The target is a bacterial DUF4099 domain-containing protein.

Target sequence: MNQNDNRIFRKEDLDWKELETIGIHKEELEKSGDMELLLQGEETETVPLKIRTSALRLTMDATLRITVGTDGKPVMEINGISPEAESEAGG

Starting antibody Fv, with VH and VL each numbered sequentially: VH: QVQLVQSGAEVKKPGASVKVSCKASGYTFTSHFMHWVRQAPGQGLEWMGRIDPHYGNAKYAPRLQDRVTMTRDTSTSTVYMELSSLRSEDTAVYYCARSHKVSIVYWGQGTTVTVSS VL: DVVMTQSPLSLPVTLGQPASISCKSSQSLVNSGGYNLLNWFQQRPGQSPRRLIYWASTRDSGVPDRFSGSGSGTDFTLKISRVEAEDVGVYYCMQLLLAPLTFGQGTRLEIK

The predicted pose of the binder on its target:
Amino acid sequence: MNQNDNRIFRKEDLDWKELETIGIHKEELEKSGDMELLLQGEETETVPLKIRTSALRLTMDATLRITVGTDGKPVMEINGISPEAESEAGG
Amino acid sequence: QVQLVQSGAEVKKPGASVKVSCKASGYTFTSHFMHWVRQAPGQGLEWMGRIDPHYGNAKYAPRLQDRVTMTRDTSTSTVYMELSSLRSEDTAVYYCARSHKVSIVYWGQGTTVTVSS
Amino acid sequence: DVVMTQSPLSLPVTLGQPASISCKSSQSLVNSGGYNLLNWFQQRPGQSPRRLIYWASTRDSGVPDRFSGSGSGTDFTLKISRVEAEDVGVYYCMQLLLAPLTFGQGTRLEIK
């Protein structure tokens, strides 16, 4: 009860097998510390996503957030970032 | 190279407000959180909060949340920290610091704010 | 809030001798993936803090190998195998598991 006072979601409430197919890797999020933000319902910093299927190749930068889907279950929300929007502070 | 350059020193009276700026260069400004940390004379470090420059939303330390506001201007790659209702105990060096993932790695040079009657 | 407690607060050391700084947290800093979200910073006189160690034991780029971090859960240690004159300053641990992010009180290292 008192542990993880700020957490809204549990890691096991998401389908990591499905998320892995679109380039969202549980272990990478844990290593980076992004998982802690996600489980608190917060948005991550920019993460690279690489999606490859038989019909699709997509490489993009995005932010992630866990929200509640229409069925009441946690879902991963992916918000894409335009490369031109990032050029202001680049080096 | 990542650089964080802060505005100059400020002297304020109790009850006033101060707004410190932090201009970022050498990286994609909107891709990393920016934190603010302060250090009173002879004291340790206190985290004040952080802003997400992409969305503009912030998370504040509960002790300060009623008095602190963080904003950014993406066109100038600058974050701002404003602290209102200043007290003598707010006398400190104020640092902006950029995260790398969840870690804090790059620090500005610090801005001295002195609150005195 | 996670309370971070450092000891000692003042650490006079003879040049060339080892130094050891303890940091204890009021709760475990192990995240869901088994990583300890604990950083060590060095602040030299008149300078901004500099990260030395992240994930409790991983040395940052450009940090001399005489610095090492260890520990897990609630108990962490920063060691300097042979103190040099440039190591004078204040050392802070910081937890990154839960907001608000919190620092230890600092340990002032001095050459005696």

All structures and binding outcomes here are computed predictions, not laboratory measurements.

Problem: VH R50 forms a salt bridge with target E42. Would you estimate that R to K at position 50 strengthens, weakens or preserves binding?

Solution: It roughly preserves it, by this estimate, and the start remains the incumbent, or best design so far. Lysine makes the same salt bridge, suggesting that either positive side chain suits this glutamate.

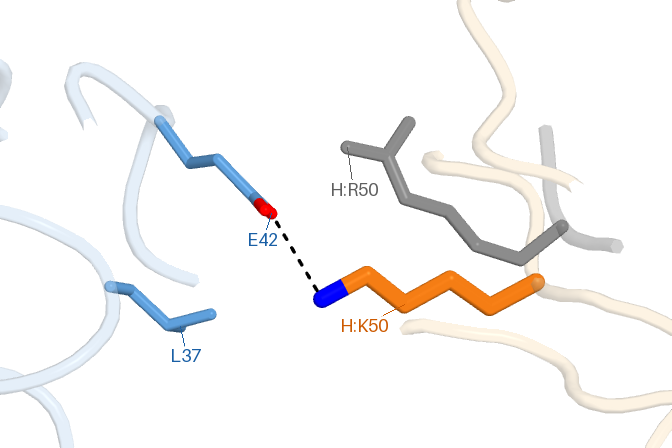
VH R to K at position 50 (old side chain gray, new orange), with target L37 and E42 (blue). Dashes in these pictures mark polar contacts in a single prediction; some don't hold up in repeat predictions, and the text doesn't count them.

Problem: VL Y35 lies against target E30 and K31, and VL L37 against target E36. Any predicted binding penalty from Y to A at position 35 with L to I at position 37?

Solution: Yes, a large one. No reliable bound structure emerges. Losing the ring and moving a side-chain branch may both loosen packing against the target's helices.

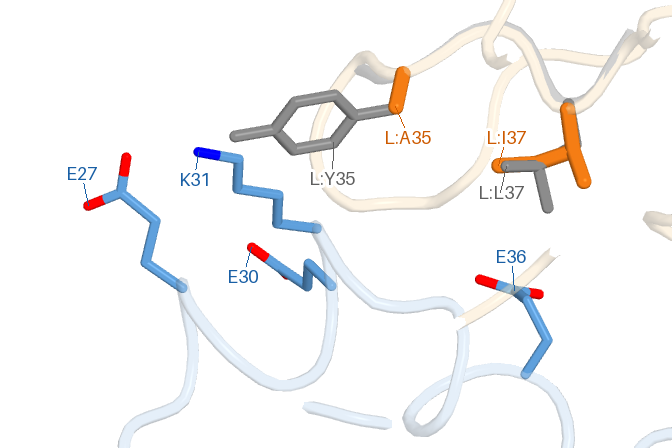
VL A35 and I37 overlaid on the incumbent's pose, near target E30, K31 and E36.

Problem: VL S32 touches target K11 and hydrogen-bonds to it through the backbone, while VL G33 grazes target E30. Are S to T at position 32 and G to F at position 33 tolerated?

Solution: No, much predicted affinity is lost. The new contacts are uncertain, but this loop may need small residues or glycine's backbone freedom.

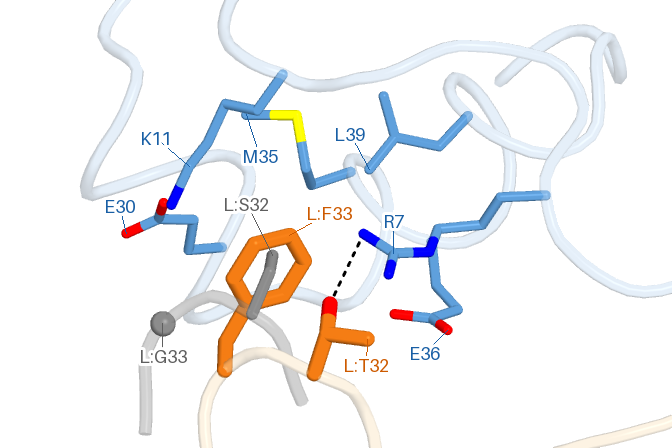
VL T32 and F33, with target K11, E30 and E36.

Problem: VH Y27 has no steady target contact, whereas VH K59 rests on target E42 and forms a salt bridge. How would you expect Y to Q at position 27 with K to N at position 59 to affect binding?

Solution: Binding weakens greatly, by this estimate. The mutant cannot be placed with confidence. Neutral asparagine cannot form a salt bridge, a plausible cause, though losing the tyrosine may also matter.

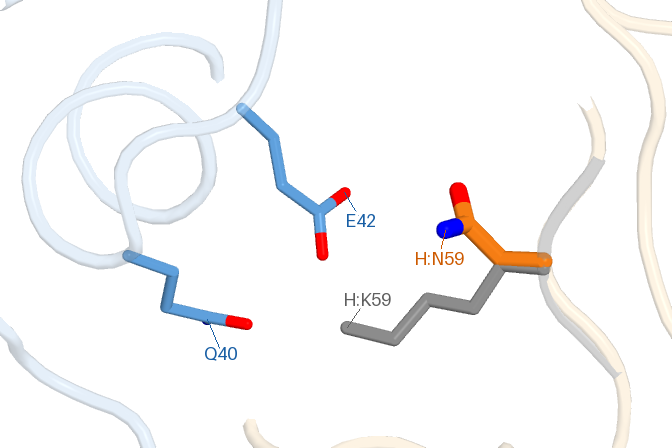
VH N59 overlaid on the incumbent's pose, near target Q40 and E42.

Problem: VL N31 hydrogen-bonds to the target's E30 backbone and touches its E36, while VL Y35 covers target E30 and K31. Any penalty from N to H at position 31 with Y to Q at position 35?

Solution: Yes, a heavy predicted penalty. The binding geometry is unresolved. Histidine may fit poorly, and glutamine lacks tyrosine's broad packing face.

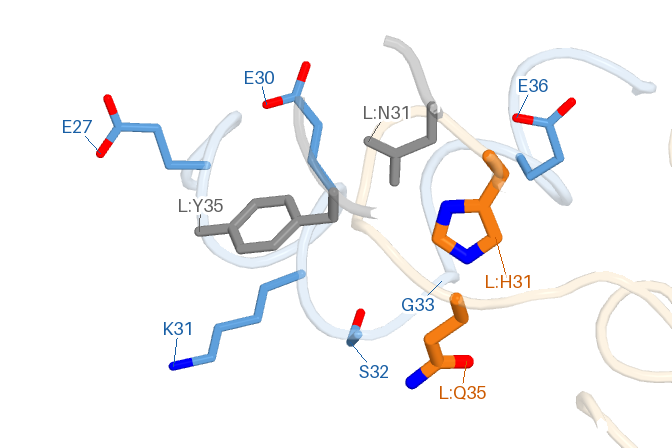
VL H31 and Q35, with target E30, K31 and E36.

Problem: VH F33 nestles against target L37, T44 and E45, its backbone hydrogen-bonding to the last. VL S32 contacts target K11. Are F to L at position 33 and S to A at position 32 tolerated?

Solution: No, computed affinity falls sharply. No dependable complex results. Both new residues could still make backbone hydrogen bonds, so lost side-chain interactions are the likelier cause.

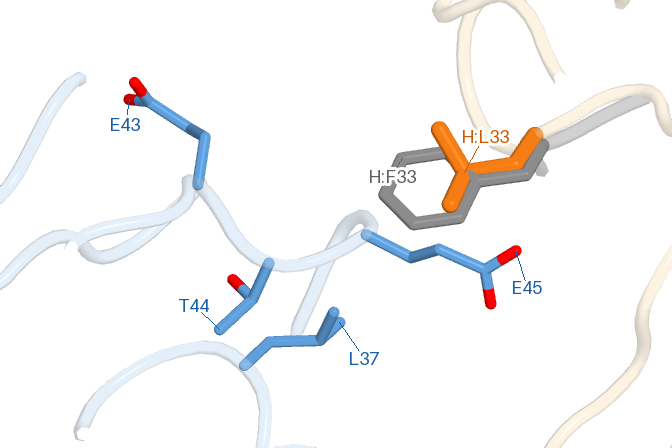
VH L33 overlaid on the incumbent's pose, near target L37, T44 and E45.

Problem: VH G56 makes no consistent target contact, and VL N31 meets target E30 and E36. Does G to S at position 56 with N to S at position 31 strengthen, weaken or preserve predicted binding?

Solution: It strengthens it, by this estimate, and both changes enter the incumbent. VH S56 gains no steady contact, and VL S31 keeps target E36 but loses the hydrogen bond to target E30. VH V102 trades its packing and backbone bond with target S32 for packing against target L37, while VH K59 stops packing against target E42. The interface may be resettling, but neither change can be credited alone.

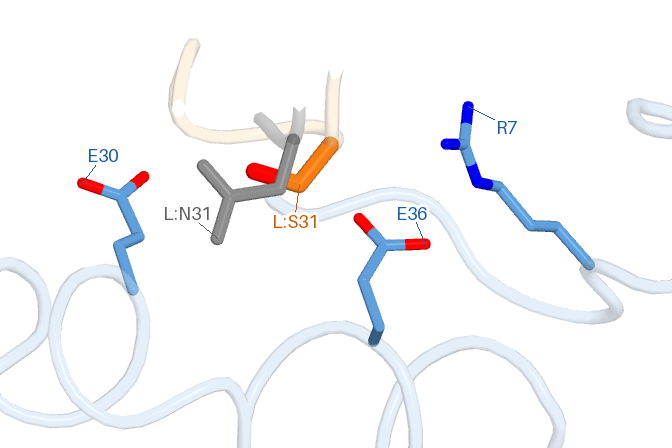
VL N to S at position 31, with target R7, E30 and E36.

Problem: VH V102 sits against target G33 and L37, and VL S32 hydrogen-bonds to target K11 and E36. Any penalty from V to L at position 102 with S to R at position 32?

Solution: Yes, a severe one in the prediction. The mutant's placement is unreliable. Leucine may crowd its site, and arginine may repel target K11.

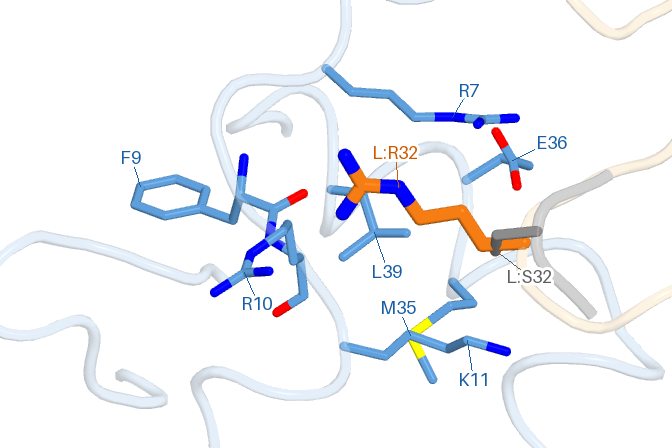
VL R32 overlaid on the incumbent's pose, near target R7, R10, K11 and E36.

Problem: VL L101 has no steady target contact. Is L to R at position 101 tolerated?

Solution: No, predicted affinity drops steeply. No trustworthy pose is found, and target contacts do not explain the loss.

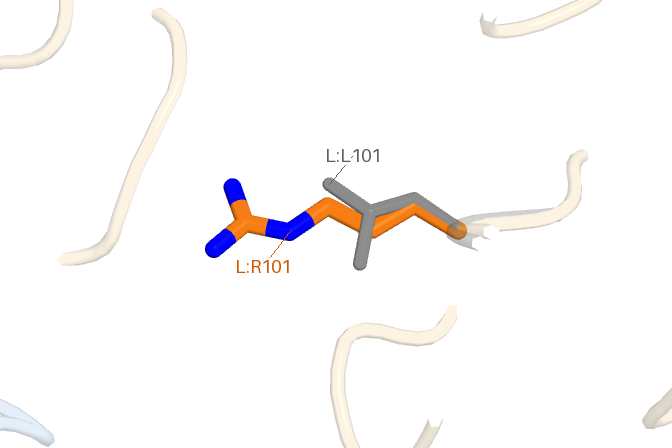
VL L to R at position 101, overlaid on the incumbent's pose.

Problem: VH T30 brushes target T46, and VL Y35 leans on target E30 and K31. What is your estimate for T to L at position 30 with Y to I at position 35?

Solution: Modelled binding is far weaker. The contacts are unclear. A branched hydrophobic residue may be no substitute for a flat ring, although the VH change could contribute.

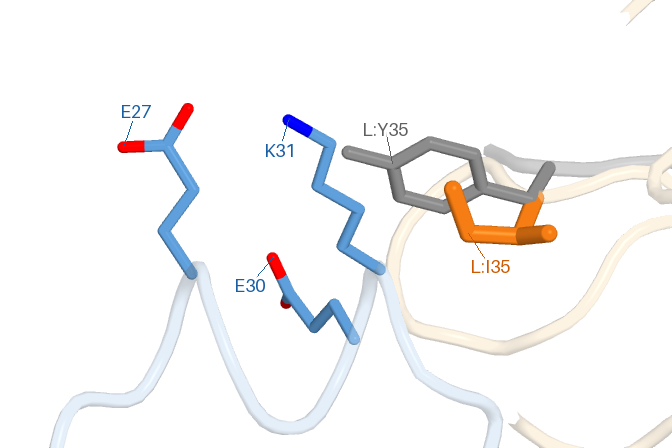
VL I35 overlaid on the incumbent's pose, near target E30 and K31.

Problem: VH N57 lacks a regular target partner, while VL L97 presses against target E36. Any penalty from N to T at position 57 with L to R at position 97?

Solution: Yes, a large computed penalty. No convincing pose appears. Although arginine could pair with glutamate, this spot may favor compact nonpolar packing.

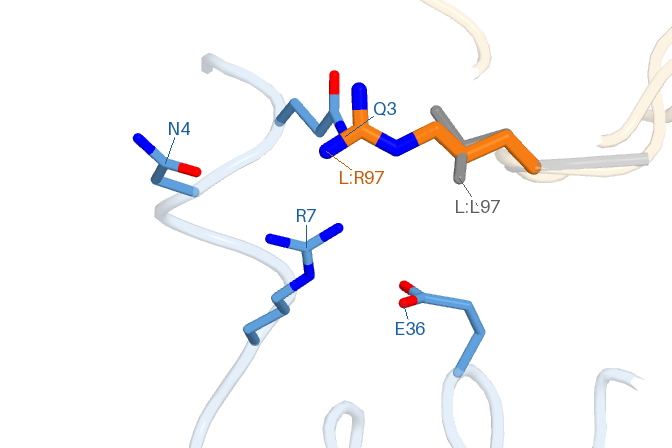
VL R97 overlaid on the incumbent's pose, near target N4, R7 and E36.

Problem: VL Y35 contacts target E30 and K31, and VL L97 contacts target E36. Are Y to W at position 35 and L to H at position 97 tolerated?

Solution: No, expected affinity is much lower. The bound arrangement is uncertain. Tryptophan may be too bulky, histidine too polar, or both.

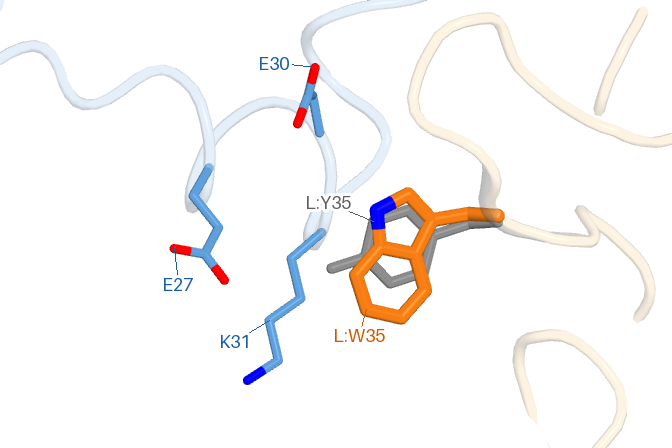
VL W35 overlaid on the incumbent's pose, near target E30 and K31.

Problem: VL P100 makes no lasting target contact. Does P to I at position 100 strengthen, weaken or preserve predicted binding?

Solution: It strengthens it, by this estimate, and the mutant becomes the incumbent. Isoleucine makes no lasting contact either, but VL A99 now meets target E42 and VL L37 regains target E36. Removing proline's backbone constraint perhaps lets the loop settle closer.

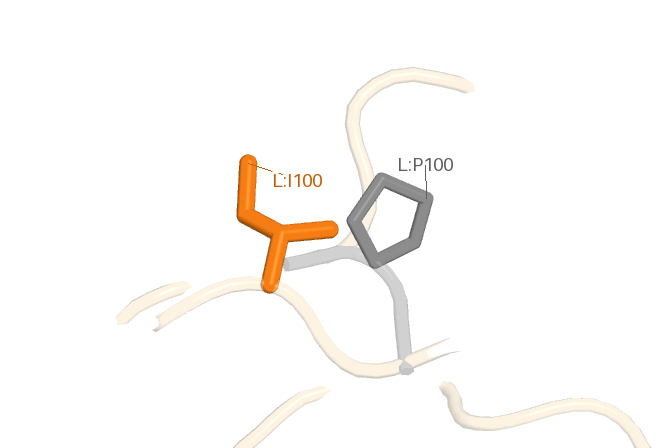
VL P to I at position 100.

Problem: VH V102 fits against target G33 and L37, and VL L37 against target E36. Any penalty from VH V to A at position 102 with VL L to I at position 37?

Solution: Yes, a large predicted one. Alanine only skims target S32 and G33, and isoleucine scarcely reaches target K31. VH F33 loses target T44, though VL S32 and W55 gain packing against target K11 and K31, respectively. Both new side chains probably fill their sites less well.

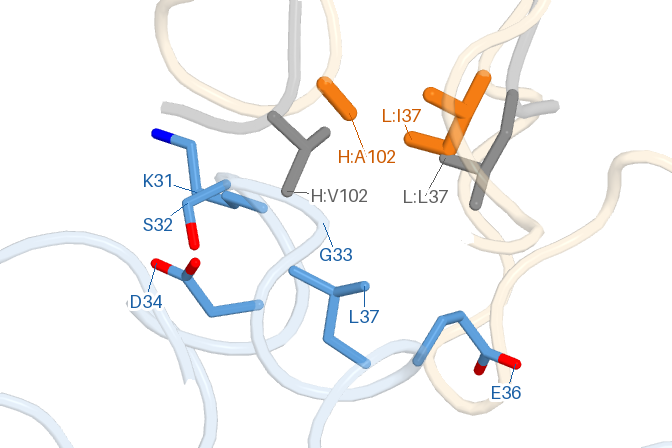
VH A102 and VL I37, with target K31, S32, G33, E36 and L37.

Problem: VH Y27 lightly touches target A89, G90 and G91, while VH S31 rests against target T46 and shares a backbone hydrogen bond with it. Are Y to R at position 27 and S to G at position 31 tolerated?

Solution: No, predicted affinity is lost. Arginine finds no steady partner, and glycine still hydrogen-bonds to target T46 but no longer packs there. These losses may outweigh new packing of VH F33 with target L37 and VL S32 with target K11.

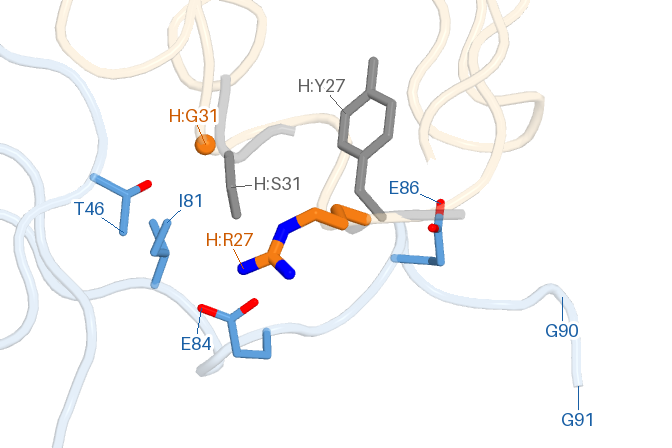
VH R27 and G31, with target T46, G90 and G91.

Problem: Neither VH S103 nor VL L101 steadily contacts the target. Would you estimate that S to N at position 103 with L to R at position 101 strengthens, weakens or preserves binding?

Solution: It strengthens it, by this estimate, and both changes are kept. Asparagine just reaches target S32, and arginine grazes target L37. VH S25 gains packing with target G90, and VH Y27 gains packing and a backbone bond with target A89, while VH Y55 loses its hydrogen bond to target E43. The same arginine fares badly alone in the earlier mutant, so its effect seems to depend on VH N103, VL I100 or both.

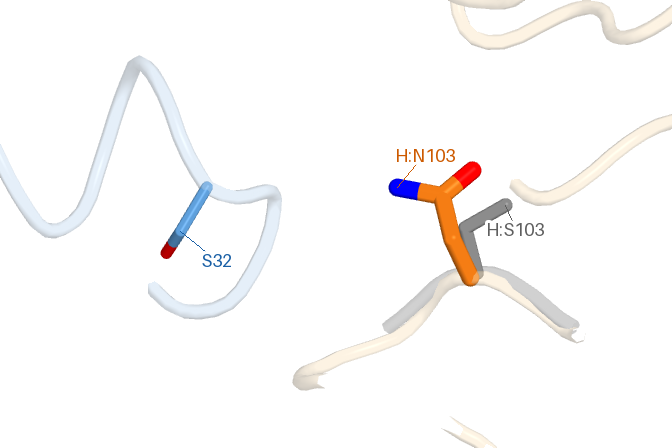
VH S to N at position 103, with target S32.

This mutant is the best overall and is predicted to bind far better than the start. Its changed residues are VH S56 and N103, and VL S31, I100 and R101.

Final sequence: VH: QVQLVQSGAEVKKPGASVKVSCKASGYTFTSHFMHWVRQAPGQGLEWMGRIDPHYSNAKYAPRLQDRVTMTRDTSTSTVYMELSSLRSEDTAVYYCARSHKVNIVYWGQGTTVTVSS VL: DVVMTQSPLSLPVTLGQPASISCKSSQSLVSSGGYNLLNWFQQRPGQSPRRLIYWASTRDSGVPDRFSGSGSGTDFTLKISRVEAEDVGVYYCMQLLLAIRTFGQGTRLEIK

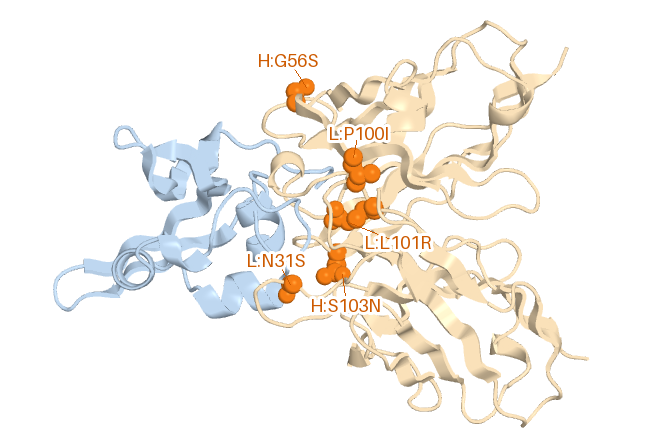
The final complex, with the target pale blue, the binder pale orange and the changed side chains as orange spheres.

The predictions favor a binder that meets the target's acidic E42 to E45 stretch with positive charge, hydrogen bonds and aromatic rings. VH K59 supplies the salt bridge, VH H32 and S99 bond to target E45, and VH F33 and Y55 provide the packing. Arginine or lysine serves at VH position 50. The first VH binding loop adds backbone bonds to target T46, S87 and A89.

Around target E30 to L37, they favor a close fit: serines at VL positions 31 and 32, tyrosine at VL 35, leucines at VL 37 and 97, and valine at VH 102. They disfavor enlarging VL positions 31 to 33, replacing that tyrosine or resizing the nonpolar side chains, although these lessons come from paired changes. Positions with little direct contact count too: isoleucine is preferred to proline at VL 100, while arginine at VL 101 fares well only alongside VL I100 and VH N103.